# Fitting an antibody Fv to ArfA

The starting design is an antibody Fv whose loops lie against helical and strand residues of its target, the peptidoglycan-binding protein ArfA from the Burkholderia cepacia complex. Every structure and binding effect here comes from computation, not measurement.

Target: MLSERADHTYSQVSVTGFTDSVGSDDYNLALSKRRAESVAAYLKAHGLKTDSLTVTGRGKADPVASNATPEGRATNRRVEISLTR

Starting design: VH: QVQLVQSGAEVKKPGASVKVSCKASGYTFTNYLISWVRQAPGQGIEWMGWIIFRVGLTNYAQKVQGRVTMTTDRSTSTAYMDLRSLRSDDTAVYYCARIPLGLIADSEGEEGKDVWGQGTTVTVSS VL: DVVMTQSPLSLPVTLGQPASISCRSSQSLLNGNGDNMLNWFQQRPGQSPRRLIYKASNRDSGVPDRFSGSGSGTDFTLKISRVEAEDVGFYYCMQDLQAPVTFGGGTKVEIK

Structure prediction before any mutation:
Amino acid sequence: MLSERADHTYSQVSVTGFTDSVGSDDYNLALSKRRAESVAAYLKAHGLKTDSLTVTGRGKADPVASNATPEGRATNRRVEISLTR
Amino acid sequence: QVQLVQSGAEVKKPGASVKVSCKASGYTFTNYLISWVRQAPGQGIEWMGWIIFRVGLTNYAQKVQGRVTMTTDRSTSTAYMDLRSLRSDDTAVYYCARIPLGLIADSEGEEGKDVWGQGTTVTVSS
Amino acid sequence: DVVMTQSPLSLPVTLGQPASISCRSSQSLLNGNGDNMLNWFQQRPGQSPRRLIYKASNRDSGVPDRFSGSGSGTDFTLKISRVEAEDVGFYYCMQDLQAPVTFGGGTKVEIK
């Protein structure tokens, strides 16, 4: 069970997947979505509760590092978890 | 190189509290699940809980529920585990570990390698 | 809670011989994606644990290929094909299918 102590539940949780620039847009959208879904399922199995859970794949959008280097591509291959509100 | 560096050994009396720190070194972590486990002398590994570093969401083992608080400080890349109302059977080596959530943060390599702190010995004796 | 039962508790082995460690869970560890959420950890004397195997059968980067994991559902096995001196220590299975995360009791591997 999560130990959040809100008299209000966190109203929104988002789980967003990303890839590096290697591969087609369609392939990366599907891959990023599957990654985000796996993380979201894990959180739910470990007791996450929220009014709204959004799970999104963004493919190669929104790089946070250079796709020109292996290190940058590794950093771009990520799943982000955020609370809205 | 990615390291988790824990605070030093503690000797405590029953009823006291201990706060163990776990600082990420050589890399800034975001969106990681930080797990805390402990290992009593001559015993196996017992899970205490985890915290999602950036979000602060926690999950605690029932055995320590109500006595443990896990927190993070994003500005220093540090996670904390605070265990209160200590008893002699809390004597253990406490470890923090980054265990992947299926995330790909590729400073970890493929499929996310686990990273462990060196351990913090907490001795509770009267 | 998911109970994880390991056997044997102590496993004396001769260098160069195979070793096999069993882990049984009180319920299936398959998740909705068909992954077995079972991990194997090694703890050498005086050291922190290190993951060897994740999702039952996948070796982590840098883990020698003499280590292999198998099994599905409730029955899992870690095998060391030819034990080396550096393999001495404790081995733990762990499920992270659901909270609370639980470990097996451990298996001590030692050279006889």

Binder residues are marked HC (heavy chain) or LC (light chain) and numbered sequentially along each chain. Unmarked residues belong to the target.

In CDR-H2, HC I52, HC V55 and HC L57 cover a hydrophobic patch of Y10, L43, I81 and L83. From CDR-H3, HC L101 rests on V39 and Y42, and HC I104 on R35. HC W50, HC N59, LC D96 and LC A99 form hydrogen bonds around A45 and H46 at the end of a helix, while LC M37 and LC D96 lie against Y42. This design is the first baseline, the best so far, on which each mutant is built and against which it is judged.

## The helix end and the hydrophobic patch

What does HC Y27Q + HC T58V + LC D96Y do to binding?

Prediction: It is expected to reduce affinity greatly. HC Y27 and HC T58 only graze the target, whereas LC D96 sits against Y42 and hydrogen-bonds to H46 through its backbone. A tyrosine might crowd that spot, but the mutant cannot be placed reliably, so the cause is uncertain.

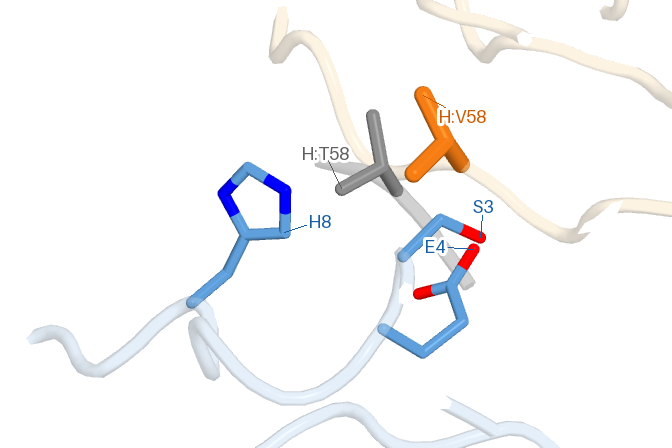
HC T58V near target S3, E4 and H8, with the old side chain gray, the new one orange and target residues blue. The close-ups each come from a single predicted structure, whose polar contacts are dashed; some don't hold up in repeat predictions, and the text doesn't count them.

How does HC N31F + HC V55F fare?

Prediction: The pair is expected to reduce affinity. The binder shifts, HC F31 settles on V39 and V79, and HC D106 gains a salt bridge with R34. However, HC F55 loses the valine's hold on I81 and L83, suggesting that this patch suits a smaller side chain.

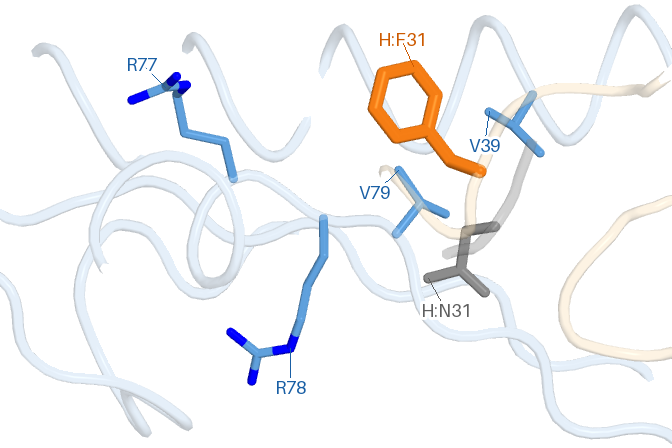
HC N31F with target V39, R77, R78 and V79, the old binder laid onto the new pose.

What follows from HC T58L + HC D106H + LC D96W?

Prediction: This mutant is expected to reduce affinity sharply. Again no dependable pose emerges. HC D106 only skims R77 in the baseline. Both unplaced mutants put an aromatic ring at LC 96, but both also alter HC T58, so neither position can be singled out.

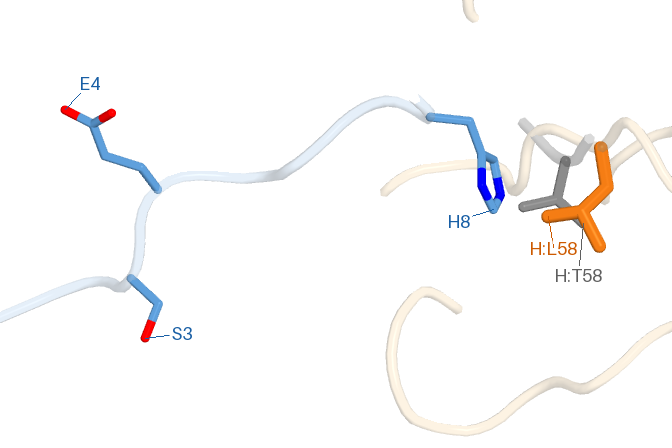
HC T58L beside target S3, E4 and H8.

## CDR-H2 and CDR-H3

What is the effect of HC L57I + HC I104Q + HC E111Q?

Prediction: It is expected to enhance affinity, and it becomes the baseline. In a shifted pose, HC I57 lies on L48 and L83, where leucine lay on Y10. HC L103 reaches L43 and I81, and HC N31 also meets I81. Fuller coverage of this nonpolar surface may outweigh the loss of HC 104's contact with R35 and HC W50's hydrogen bond to H46. HC Q111 merely brushes A74 and T75.

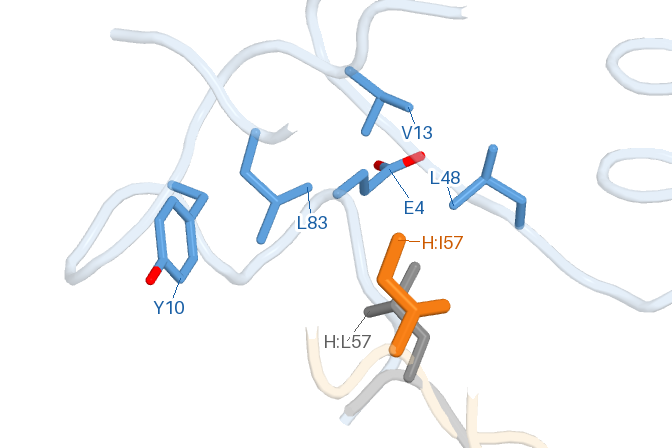
HC L57I among target Y10, V13, L48 and L83.

And HC A105T + HC G109D + LC V101E?

Prediction: Together they are expected to reduce affinity. HC D109 forms a salt bridge with R77 and LC E101 a hydrogen bond to H46. But the pose moves, HC T105 gives up alanine's contacts with R35 and R78, and LC Q98 leaves A45. New polar pairs, which must compete with water, apparently do not repay those losses.

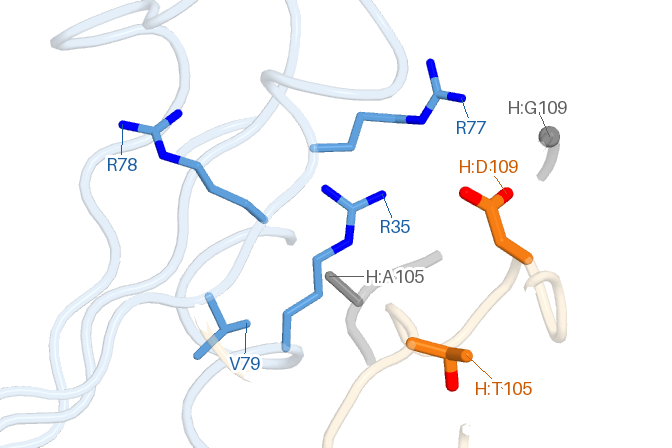
HC A105T and HC G109D with target R35, R77, R78 and V79.

Where does HC T30S + HC L103Q + HC K113M lead?

Prediction: The mutant is expected to enhance affinity and replaces the baseline. HC 103 leaves L43 and I81, and its backbone hydrogen-bonds to R35. As the binder resettles, HC I52 meets L43, HC W50 bonds to the H46 backbone, and the HC T58 backbone bonds to Y10, although some packing on Y42, R78 and L83 is lost. HC 30 and HC 113 make no lasting contact before or after, so the gain may reflect the overall seating.

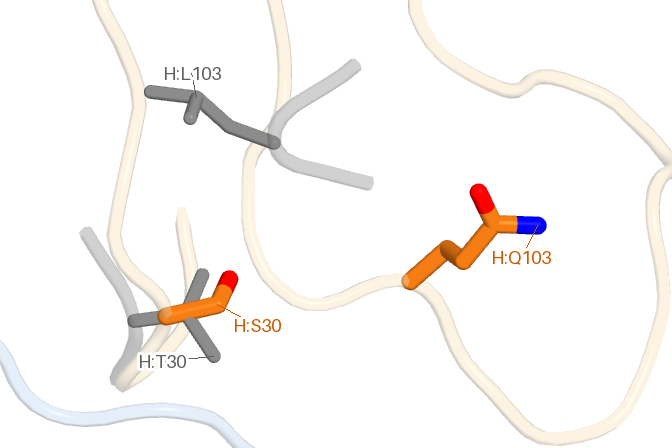
HC L103Q and HC T30S, the old binder laid onto the new pose, with no target residue near enough to draw.

## Around Y42 and R35

How does HC A105V + HC Q111H + LC D96S compare?

Prediction: Affinity is expected to stay about the same, so the baseline stands. LC S96 loses the hydrogen bond to Y42 but keeps the backbone bond to H46, suggesting that a small polar residue suffices. HC H111 moves onto Y42, perhaps offsetting the departure of LC M37 from that ring and of LC N33 from S38. HC 105 remains peripheral.

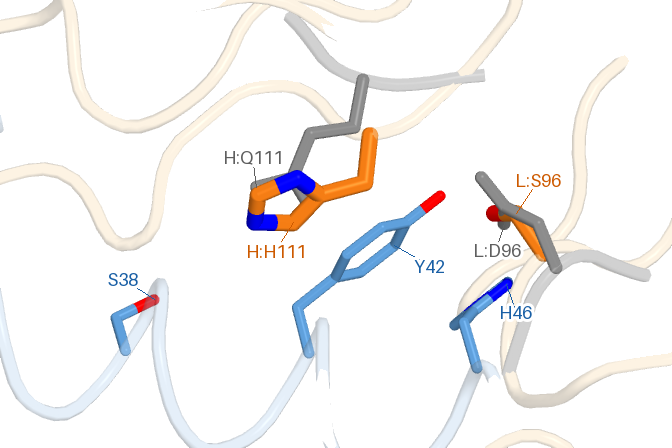
LC D96S and HC Q111H with target S38, Y42 and H46.

What about HC F29H + HC I52V + HC Q111H?

Prediction: Little change in affinity is expected, and the mutant is not kept. The shorter HC V52 hardly reaches L43 and I81, but HC L33 steps in on L43. Neither histidine holds a contact. HC L101 and LC M37 both leave Y42, and the contacts do not explain why this costs so little.

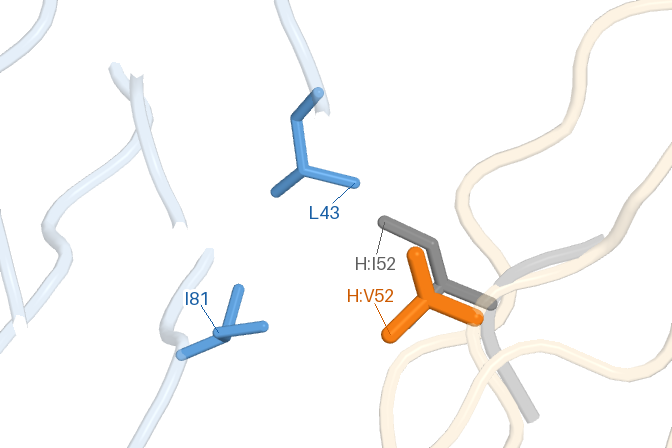
HC I52V next to target L43 and I81.

Does HC F29W + HC Q103K + LC Q98R alter binding?

Prediction: It is expected to leave affinity essentially unchanged, and the baseline stays. LC R98 rests on A45 as glutamine does, and HC W29 loses only a faint touch on T75. HC K103 drops the backbone bond to R35 and grazes R77, so that bond seems dispensable.

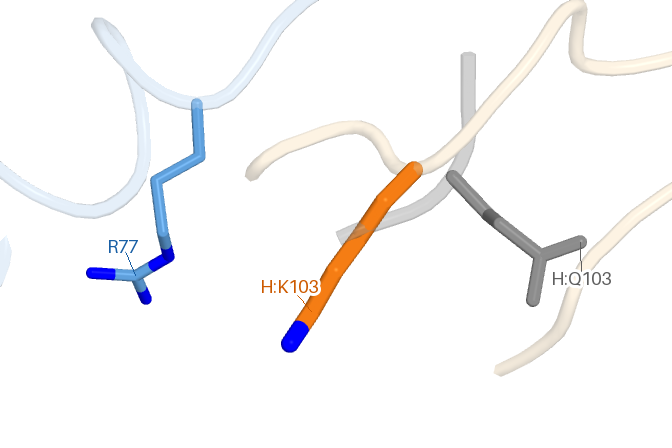
HC Q103K near target R77.

What happens with HC G102A + LC L97R + LC A99W?

Prediction: The combination is expected to reduce affinity greatly. LC W99 keeps its backbone bond to A45 and extends over G47, while HC A102 and LC R97 touch the target only lightly, like the residues they replace. The pose shifts, and although HC V55 regains L83, HC T58 loses Y10, HC L101 loses Y42 and LC N33 loses S38. Added bulk may displace the binder.

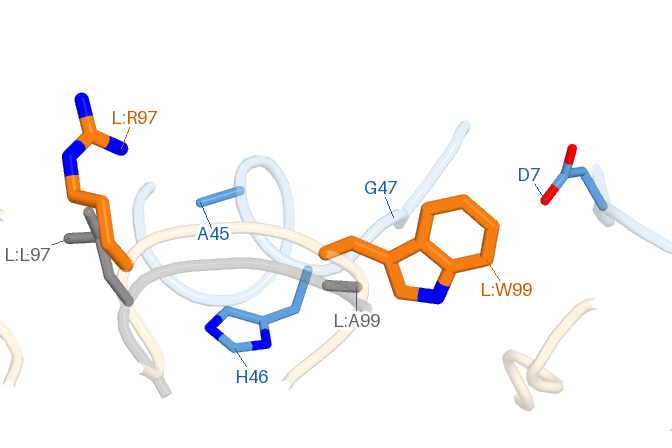
LC A99W and LC L97R with target A45, H46 and G47.

## The strand from V79 to L83 and its neighbours

What does HC N31A + HC R54S bring?

Prediction: This pair is expected to enhance affinity and is carried forward. Like asparagine, HC A31 contacts I81 and bonds to the V79 backbone, but now through its own backbone. HC S54 brushes I81, where arginine had no stable contact. HC V55 gains S82 and L83, and the HC G102 backbone bonds to R35, though HC I57 leaves V13. Smaller side chains plausibly let the loops approach the strand more closely.

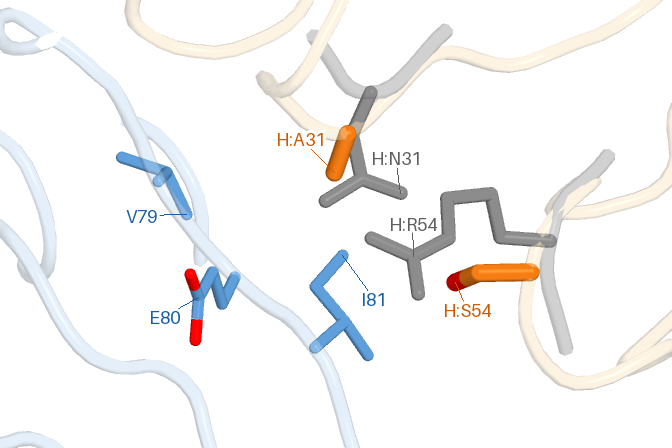
HC N31A and HC R54S along target V79, E80 and I81.

How does HC S54Y + HC G102T + HC A105G turn out?

Prediction: It is expected to reduce affinity. HC Y54 finds no partner, HC T102 lacks glycine's backbone bond to R35, and HC G105 stays marginal. HC V55 leaves S82 and HC E110 leaves V39, despite gains elsewhere on V13 and Y42. Glycine's flexibility may matter at HC 102, though neither replacement there is tested alone.

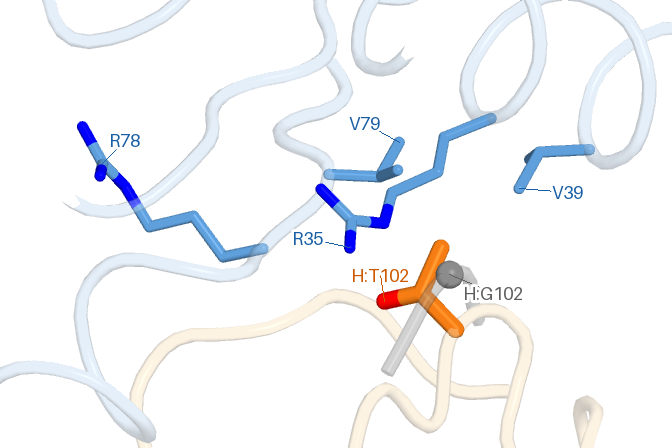
HC G102T with target R35, V39, R78 and V79.

What comes of HC I57M + HC I99V + HC L101I?

Prediction: These substitutions are expected to reduce affinity steeply. HC M57 keeps Y10, L48 and L83, but HC V99 scarcely reaches Y42, and HC I101 trades V39 for I81. HC S30 and HC A31 lose their bonds to V79, and new LC D96 contacts with Y42 and H46 appear not to compensate. Shape seems to matter as well as hydrophobicity.

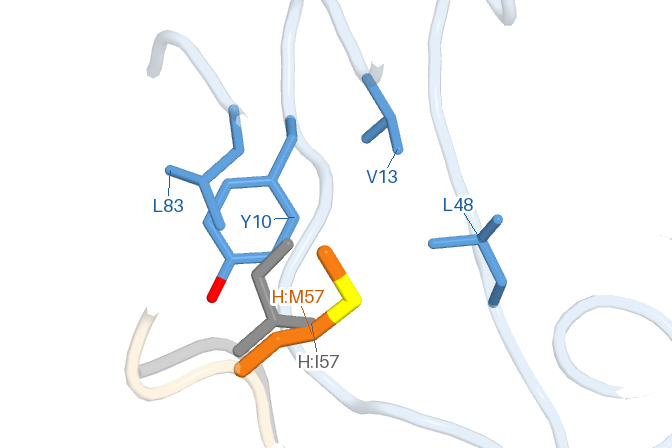
HC I57M among target Y10, V13, L48 and L83.

What is the result of HC S30L + HC L101F + LC V101L?

Prediction: The mutant is expected to reduce affinity. HC F101 adds L43 and I81 to its contacts, and LC L101 rests on H46. Yet HC L30 loses serine's contact with R78 and its bond to V79, and the backbone bonds of HC A31 and HC G102 also go. Extra hydrophobic contact seems a poor exchange for them.

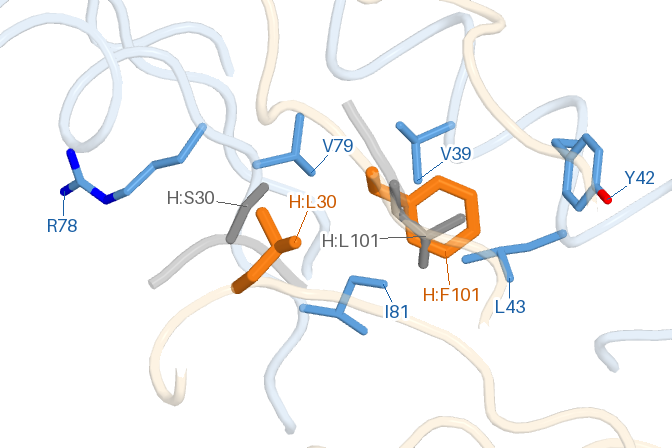
HC L101F and HC S30L with target V39, Y42, L43, R78, V79 and I81.

How does HC V55L + HC I99L + LC Q98S behave?

Prediction: It is expected to reduce affinity. Each new residue keeps its partners: HC L55 has I81, S82 and L83, HC L99 has Y42, and LC S98 has A45. HC I52 slips off I81 while LC D96 settles against Y42. These small changes do not clearly account for the drop.

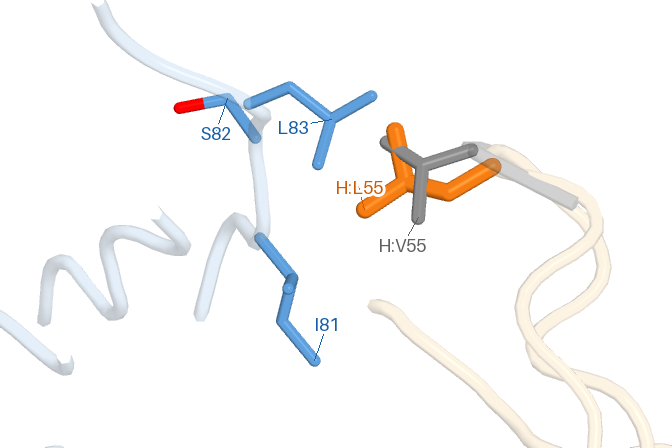
HC V55L against target I81, S82 and L83.

## What ArfA wants from a binder

The best design carries HC T30S + HC N31A + HC R54S + HC L57I + HC L103Q + HC I104Q + HC E111Q + HC K113M. Its interface is modelled with confidence, and its predicted affinity is far above that of the start.

Final design: VH: QVQLVQSGAEVKKPGASVKVSCKASGYTFSAYLISWVRQAPGQGIEWMGWIIFSVGITNYAQKVQGRVTMTTDRSTSTAYMDLRSLRSDDTAVYYCARIPLGQQADSEGEQGMDVWGQGTTVTVSS VL: DVVMTQSPLSLPVTLGQPASISCRSSQSLLNGNGDNMLNWFQQRPGQSPRRLIYKASNRDSGVPDRFSGSGSGTDFTLKISRVEAEDVGFYYCMQDLQAPVTFGGGTKVEIK

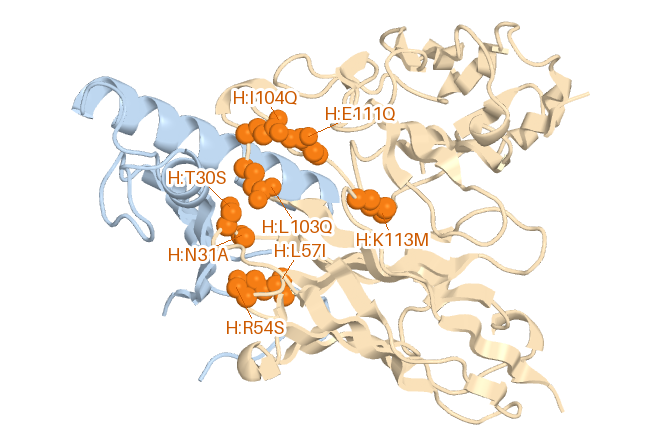
The final complex, with the target pale blue, the binder pale orange and side chains that differ from the start as orange spheres.

Because substitutions come in groups, preferences at single positions are inferences. The predictions favor compact, branched aliphatic residues on the patch of Y10, L43, L48, I81 and L83: HC V55, HC I57 and HC I52, the last also tolerating valine. Along the strand they favor small residues, with HC S30 and HC A31 bonding to the V79 backbone and HC S54 nearby.

On the helix, they favor HC I99 and HC L101 over the V39 and Y42 surface, and glycine at HC 102 beside R35. A45 and H46 are held by HC W50, HC N59, a small LC A99 and a small polar residue at LC 96.

The predictions argue against aromatic bulk at LC 96, LC 99, HC 54 or HC 55, and against gaining a salt bridge or extra packing at the expense of the close fit and backbone hydrogen bonds.